A nanobody against a Rhizobiaceae response regulator

The surface covered by the binder consisted mainly of a helix and a neighbouring loop on a response regulator from Rhizobiaceae. The helix presented a hydrophobic patch bordered by acidic side chains, while the loop offered nonpolar side chains and exposed backbone.

Target sequence: MYSRTVLVVDDEPLIRMLLMEALEDEGFHVLEASNVLEAVVVFGTHDIDALVTDVDMPGPLNGFDLVDLVAKQGRRIAIVVTSGRHLGGDRVLPSSSKFLPKPYLISEVVEALAEVVPIETSLAS

Starting nanobody (VHH) sequence: DVQLVESGGGLVQPGGSLRLSCAASGFVDHLQQMGWFRQAPGKEREFIGGINTKRQKTYYAVSVKGRFTISRDNSKNTLYLQMNSLRPEDTAVYYCAAAKTFLIGPRSESYYWGQGTLVTVSS

A model of the two together, with the target as the first chain:
Amino acid sequence: MYSRTVLVVDDEPLIRMLLMEALEDEGFHVLEASNVLEAVVVFGTHDIDALVTDVDMPGPLNGFDLVDLVAKQGRRIAIVVTSGRHLGGDRVLPSSSKFLPKPYLISEVVEALAEVVPIETSLAS
Amino acid sequence: DVQLVESGGGLVQPGGSLRLSCAASGFVDHLQQMGWFRQAPGKEREFIGGINTKRQKTYYAVSVKGRFTISRDNSKNTLYLQMNSLRPEDTAVYYCAAAKTFLIGPRSESYYWGQGTLVTVSS
């Protein structure tokens, strides 16, 4: 049986846990990171089908930087970017990306990711 | 609504142990994510660890992993934090938190918070 692997990147731990639970309930295999550097390590050690990342995280790199790094991999990965109420800068996101401004419903993340799940494997749970 | 009340804080010597409790009351049947935060003087509130009550899965911050243990007594709607091998840098006000489970807002406004309990680690 194949499951889709999603990496959730968010420095807010209870939010990260809520997202992970919701995605696990939908049948995803879910991995986590709390910042961009951890996320890069996870990408290097696992096959990732989708990324859910917050923008505002501590450290020298933010979620947009992570999206740029992932886009350079040459594989198509579904990307959901979540952000706080103030959107800085004019960034161009990859065509396979969805942007969810806060406040957002957890169901919106699940719906965005379900669009990339092959129909033949997505009916469980 | 939901009320969270922490207890068990106090003065303890380095190397000692302390157990904190967080009693939840009100509309508690829908609490799925609970956790502990702390705030040391002059610092921002930091996450210590949490528990997903539905899957009974726990998470810990690196700074406390191996020393602190989170558990929950579902019959009493009580979250516990067992703190062992305490150090002076563990001195802080400890807060219980519970996530409001369906909407993610900015800057953790999605949480119910307790009033906090003070833990002082000093020789």
């Amino acid at each position: 049986m194949y499951s889709r692997t999603v990496l959730v990147v968010d420095d807010e731990p209870l939010i990260r846990m809520l997202l992970m639970e919701a995605l696990e309930d939908e049948g995803f295999h879910v991995l986590e990171a709390s910042n961009v550097l951890e996320a890069v390590v996870v990408f290097g050690t696992h096959d990732i089908d989708a990324l859910v990342t917050d923008v505002d995280m501590p450290g020298p790199l933010n979620g947009f930087d992570l999206v740029d790094l992932v886009a350079k991999q040459g594989r198509r990965i579904a990307i959901v970017v979540t952000s706080g109420r103030h959107l800085g800068g004019d960034r161009v996101l990859p065509s396979s990306s969805k942007f969810l401004p806060k406040p957002y419903l957890i169901s919106e993340v699940v719906e965005a990711l379900a669009e990339v799940v092959p129909i033949e494997t997505s009916l469980a749970s | 609504d939901v009320q969270l009340v922490e207890s068990g804080g106090g003065l303890v010597q380095p190397g000692g142990s302390l157990r904190l409790s967080c009693a939840a009351s009100g509309f508690v049947d829908h609490l799925q994510q609970m956790g502990w935060f702390r705030q040391a003087p002059g610092k921002e509130r930091e996450f210590i660890g949490g528990i997903n009550t539905k899957r009974q899965k726990t998470y810990y911050a690196v700074s406390v992993k191996g020393r602190f243990t989170i558990s929950r007594d579902n019959s009493k709607n009580t979250l516990y934090l067992q703190m062992n091998s305490l150090r002076p840098e563990d001195t802080a006000v400890y807060y219980c938190a519970a996530a409001k489970t369906f909407l993610i807002g900015p800057r953790s406004e999605s949480y119910y918070w307790g009033q906090g309990t003070l833990v002082t680690v000093s020789s």

All structures and substitution effects described here were inferred by computation, not measured.

In the starting complex, the binder's Gln33, Phe37, Phe47, Tyr59, Ala99 and Tyr111 covered the patch formed by target Pro13, Leu14, Ile15, Met17 and Leu18. The binder's CDR2 loop faced target Glu21, Glu24 and Asp25, and its CDR3 ran alongside target residues 103 to 106. Each candidate was compared with the parent sequence, meaning the best design up to that point.

The first candidate changed binder Lys54 to Arg, Ala99 to Ser and Gly105 to Asp. The lysine had touched target Glu21 and paired with Asp25, the alanine had met target Leu18, and the glycine had grazed target Lys102 and Pro103. The combination was predicted to be a heavy loser for binding. No reliable pose emerged, so the cause remained open, although a hydroxyl beside the hydrophobic patch may have been costly.

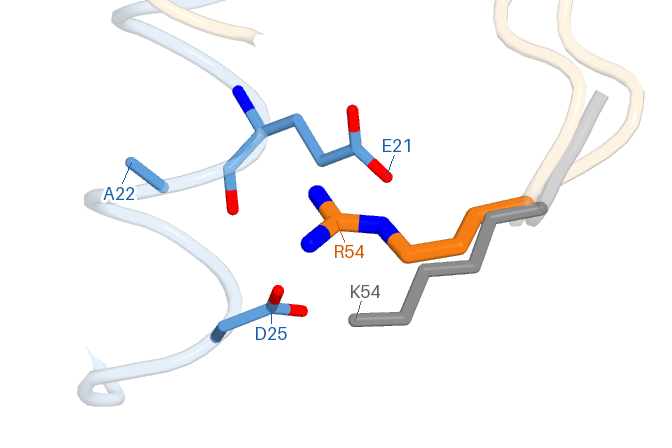
Binder Lys54 to Arg, overlaid on the parent's pose near target Glu21, Ala22 and Asp25, with the old side chain gray, the new one orange and target residues blue. These views use one predicted model apiece and draw its polar contacts as dashes; a bond that most other predictions lack is treated as absent in the text.

The next candidate changed binder Gly35 to Ser and Ala97 to Val, where both original residues had lightly touched target Leu14. The expectation from the model was weaker binding. The binder could not be placed with confidence; added bulk may have crowded the space around that leucine.

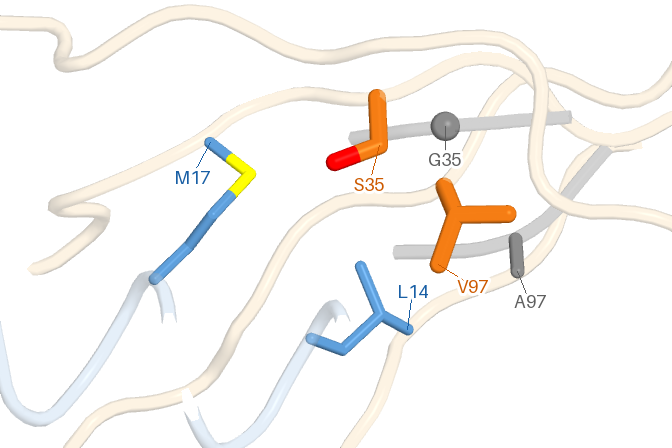
Binder Gly35 to Ser and Ala97 to Val, with target Leu14 and Met17.

Binder Tyr59 to Leu was paired with Phe102 to Tyr. The tyrosine had rested on target Met17, and the phenylalanine had shared a backbone hydrogen bond with target Ile106. Modelling suggested essentially unchanged recognition, and the parent was kept. Both interactions survived, although binder Ala99 lost its packing on target Leu18. An aromatic ring at binder position 59 appeared dispensable.

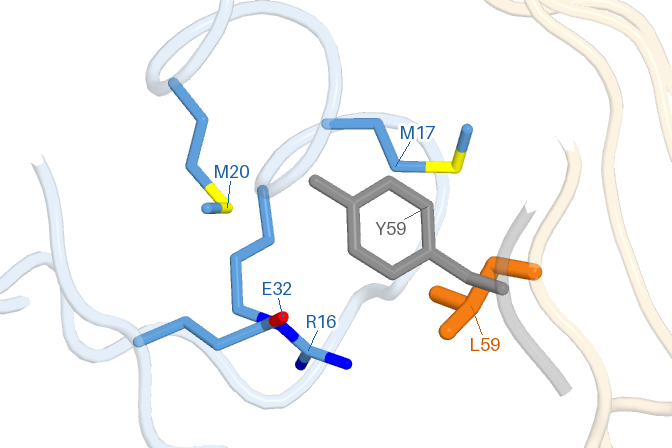
Binder Tyr59 to Leu, with target Arg16, Met17, Met20 and Glu32.

Binder Phe102 to Tyr was then combined with Leu103 to Ile. Beside the phenylalanine's backbone bond, the leucine had spanned target Pro103, Tyr104 and Leu105. The computed verdict was neutral, and neither substitution was retained. Isoleucine packed only against target Pro103, the bond to target Ile106 disappeared, and binder Ala99 again slipped from target Leu18. These losses did not explain the even result.

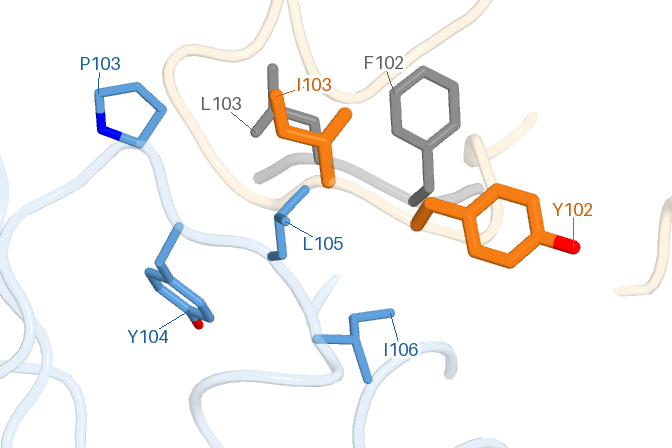
Binder Leu103 to Ile and Phe102 to Tyr, with target Pro103, Tyr104, Leu105 and Ile106.

Another candidate changed binder Gly105 to Leu and Tyr111 to Trp. The glycine had skirted target Lys102 and Pro103, and the tyrosine had covered target Leu14 and Ile15. Introducing the pair sharply decreased predicted affinity. Either larger side chain might have disturbed CDR3, but there was no dependable structure in which to check.

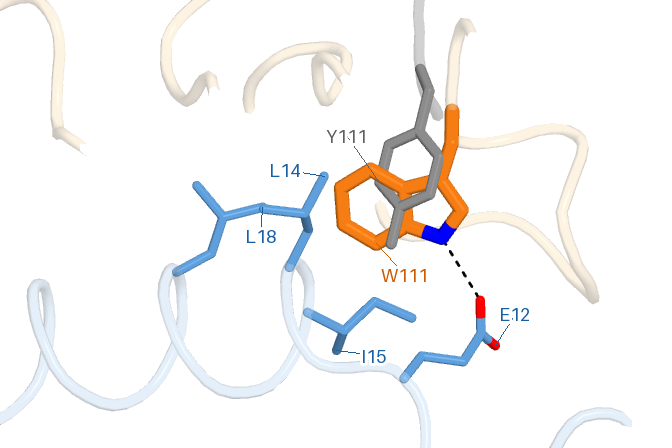
Binder Tyr111 to Trp, with target Glu12, Leu14, Ile15 and Leu18.

Binder Tyr59 to Asn and Tyr111 to Ile replaced one ring lying on target Met17 and another on target Leu14 and Ile15. The prediction was a draw, and the parent stood. Asparagine only brushed the methionine, and binder Lys54 lost its salt bridge to target Asp25. Isoleucine kept the tyrosine's partners, suggesting that an aliphatic group could supply that packing.

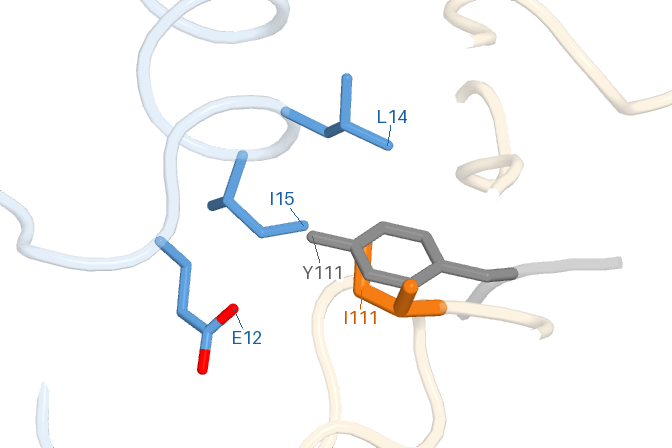
Binder Tyr111 to Ile, with target Glu12, Leu14 and Ile15.

Binder Ala97 to Phe, Phe102 to Val and Ile104 to Tyr came together. The alanine had grazed target Leu14, and the phenylalanine's backbone had bonded to target Ile106. The isoleucine had nestled among target Ile15, Tyr104 and Ile106, with a backbone hydrogen bond to that tyrosine. Binding was expected to be much weaker, and the pose was uncertain. Rings at binder positions 97 and 104 plausibly exceeded the room available, though neither was tested alone.

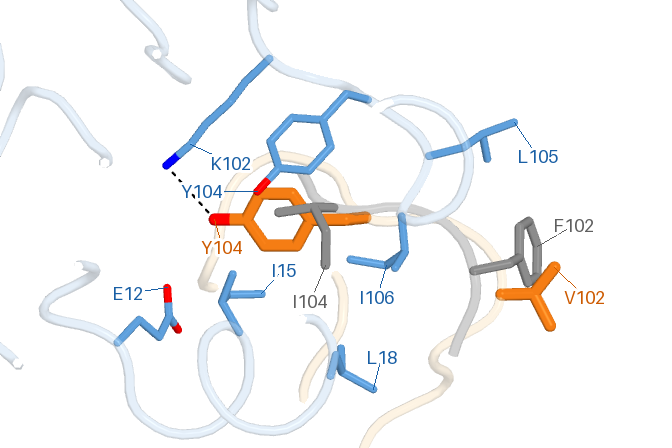
Binder Ile104 to Tyr and Phe102 to Val, with target Ile15, Leu18, Tyr104, Leu105 and Ile106.

Binder Gly50 to Val accompanied Gly105 to Trp. The former glycine had no consistent target contact, and the latter lay at the edge of target Lys102 and Pro103. The model suggested severely hindered recognition and gave no trustworthy placement. Glycine permits tight packing and unusual backbone angles, so either replacement might have distorted the binder itself.

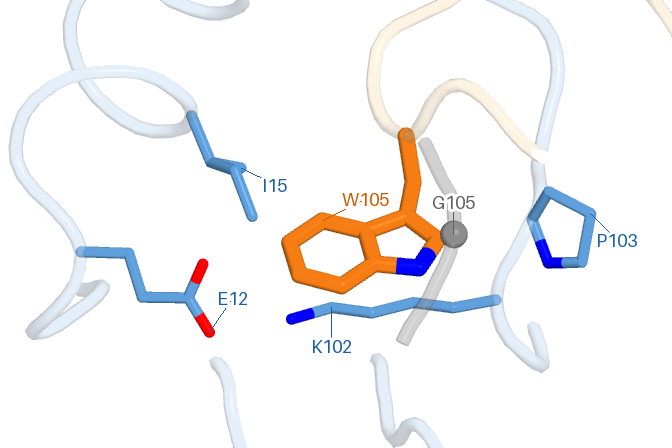
Binder Gly105 to Trp, with target Glu12, Ile15, Lys102 and Pro103.

Binder Leu103 to Ile returned alongside Gly105 to Gln. The leucine had lain across target Pro103 to Leu105, and the glycine had brushed target Lys102 and Pro103. The pair was computed to stabilize binding and became the parent sequence. Isoleucine touched target Pro103 and Leu105, glutamine stayed peripheral, and binder Pro106 newly packed against target Lys102. Since isoleucine had appeared in a neutral candidate, glutamine may have helped by resettling the loop. Evidently binder position 105 did not require glycine.

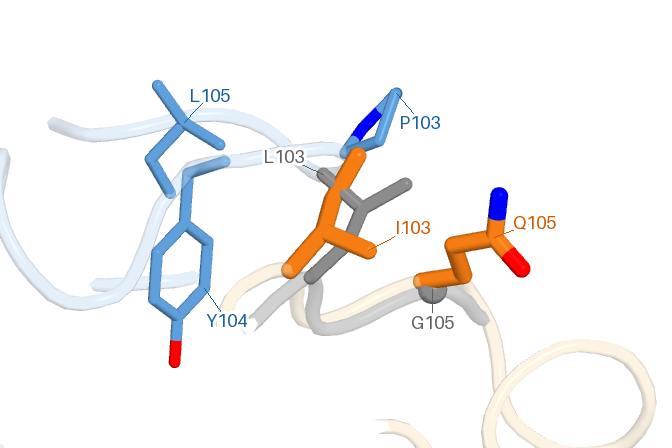
Binder Leu103 to Ile and Gly105 to Gln, with target Pro103, Tyr104 and Leu105.

On this parent, binder Phe102 to His was joined by Ser110 to Leu. The phenylalanine had supplied the backbone bond to target Ile106, and the serine had touched target Ile15. The substitutions increased predicted affinity and were carried forward. Histidine preserved the bond, while leucine reached target Glu12 as well as Ile15. Wider nonpolar coverage was a likely contribution, although it was not isolated.

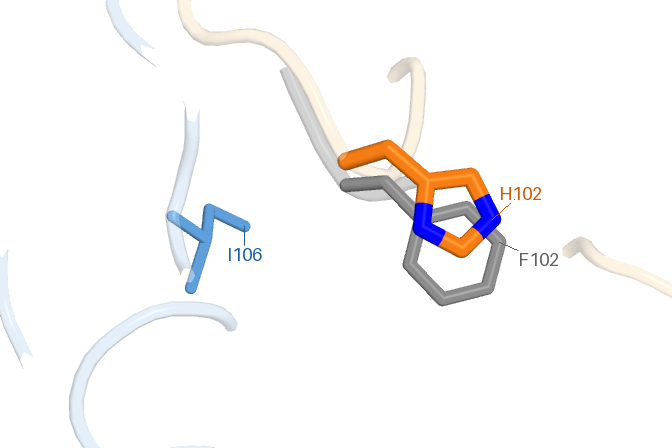
Binder Phe102 to His, with target Ile106.

Binder Tyr59 to Trp and His102 to Met followed. The tyrosine had by then lain against target Leu14 and Met17, and the histidine had bonded to target Ile106. This candidate was a predicted loser for binding. The backbone bond persisted and binder Ala99 regained target Leu18, but tryptophan packed only on target Met17. The larger ring may have fitted the helix less well.

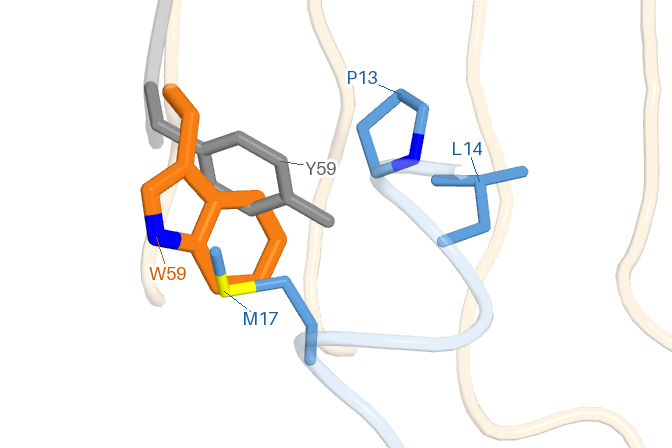
Binder Tyr59 to Trp, with target Pro13, Leu14 and Met17.

The next candidate changed binder Gln33 to Ala, Tyr59 to Met and Ala99 to Met. On the target, the glutamine had touched Leu14, Met17 and Leu18 and hydrogen-bonded to Glu21, the tyrosine had covered Leu14 and Met17, and the alanine had scarcely reached Leu14, Ile15 and Leu18. Binding was expected to strengthen, and all three entered the parent sequence.

Binder Met99 now packed against target Leu14, Ile15 and Leu18, binder Ala33 against target Leu14 and Leu18, and binder Met59 against target Pro13 and Met17. Binder Asn52 also settled onto target Glu21. Better filling of the hydrophobic patch apparently outweighed the loss of polar links: the glutamine's hydrogen bond, salt bridges from binder Lys54 and Arg55 to target Asp25 and Glu24 respectively, and a bond from binder Arg107 to the backbone of target Asp56.

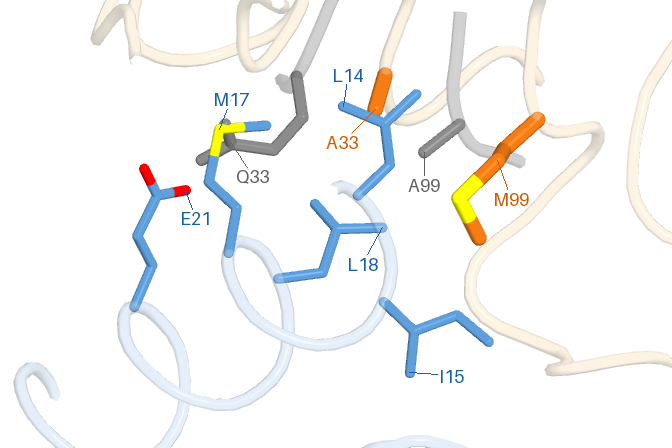
Binder Gln33 to Ala and Ala99 to Met, with target Leu14, Ile15, Met17, Leu18 and Glu21.

Binder His102 to Asp was then paired with Ile103 to Phe. The histidine had only skimmed target Tyr104 to Ile106, and the isoleucine had touched target Pro103 and Leu105. Modelling suggested enhanced recognition, and both were kept. Phenylalanine extended across target Pro103, Tyr104 and Leu105, aspartate remained marginal, and binder Ala33 lost its packing on target Leu14. The broad ring seemed the likelier contributor.

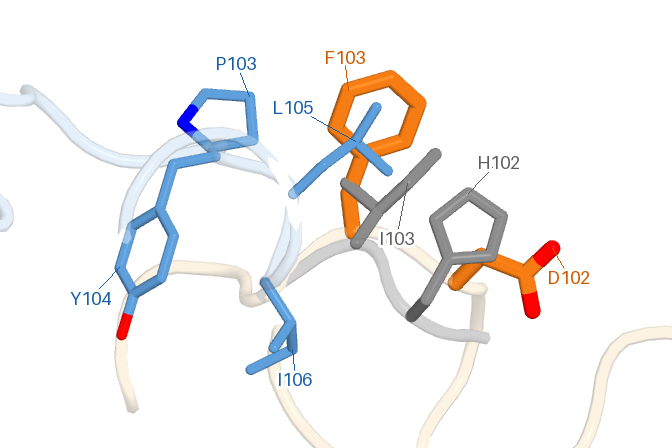
Binder Ile103 to Phe and His102 to Asp, with target Pro103, Tyr104, Leu105 and Ile106.

Binder Lys54 to Arg and Lys57 to Arg conserved charge. The first lysine had no stable partner, while the second had leaned on target Glu21 and paired with Glu24. The computed verdict was neutral, leaving the parent in place. Binder Arg54 remained unengaged, and Arg57 added a salt bridge to target Glu21, perhaps worth little because water competes for exposed charges.

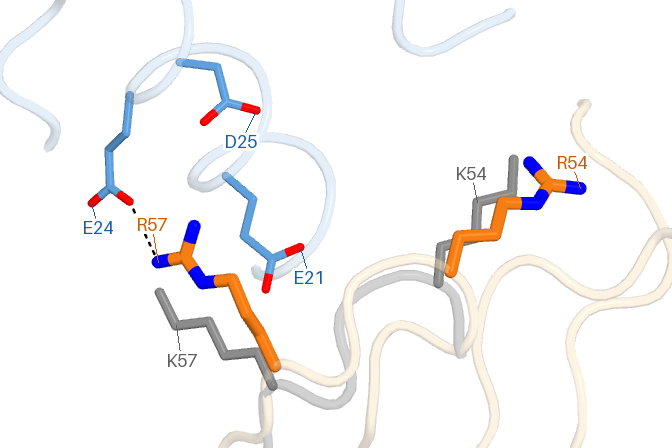
Binder Lys57 to Arg and Lys54 to Arg, with target Glu21, Glu24 and Asp25.

Binder Lys54 to Arg was also combined with Phe103 to Ile, replacing the unengaged lysine and the ring spanning target Pro103 to Leu105. Introducing them decreased predicted affinity. Arginine again found no steady partner, and isoleucine held only target Leu105, although binder Ala33 regained target Leu14 and binder Asp102 formed a backbone bond with target Ile106. Loss of the ring's coverage was the most probable cause.

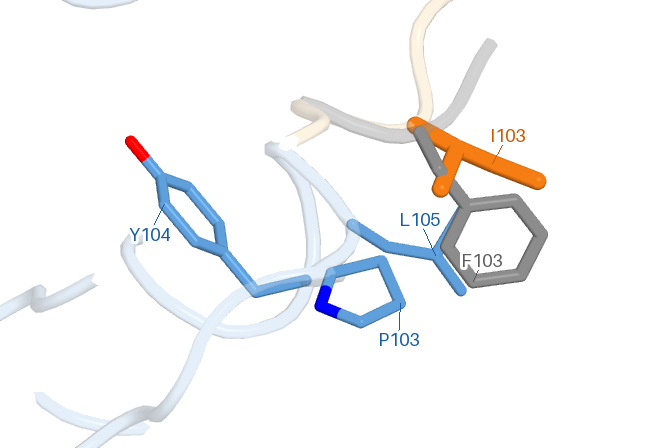
Binder Phe103 to Ile, with target Pro103, Tyr104 and Leu105.

The best design overall therefore carried Gln33 to Ala, Tyr59 to Met, Ala99 to Met, Phe102 to Asp, Leu103 to Phe, Gly105 to Gln and Ser110 to Leu. It was predicted to bind far better than the starting nanobody, with a confidently modelled interface.

Final sequence: DVQLVESGGGLVQPGGSLRLSCAASGFVDHLQAMGWFRQAPGKEREFIGGINTKRQKTMYAVSVKGRFTISRDNSKNTLYLQMNSLRPEDTAVYYCAAMKTDFIQPRSELYYWGQGTLVTVSS

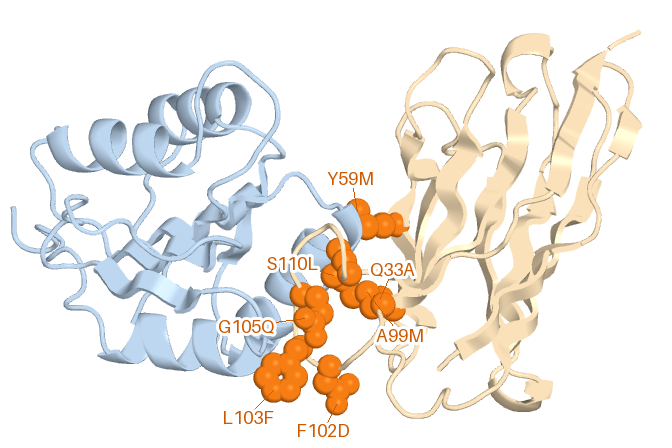
The final complex, with the target pale blue, the binder pale orange and side chains that differ from the start as orange spheres.

The predictions favored a binder that covered the target's helical patch with nonpolar side chains: Phe47, methionines at 59 and 99, a small Ala33, Leu110, and tyrosine or isoleucine at 111. Along the target loop, they favored phenylalanine at binder position 103, with Ile104 supplying packing and a backbone hydrogen bond and Pro106 resting on target Lys102. Binder position 102 accepted varied side chains. The target's acidic border was met by binder Asn52, Arg55, Lys57 and Arg107, though a further salt bridge brought no predicted gain.

The disfavored candidates enlarged binder positions 35, 50 or 97, or placed tryptophan at 59 or 111, serine at 99, tyrosine at 104, or aspartate, leucine or tryptophan at 105. Each of these came with other substitutions, so the predictions argued against the combinations more firmly than against any single residue.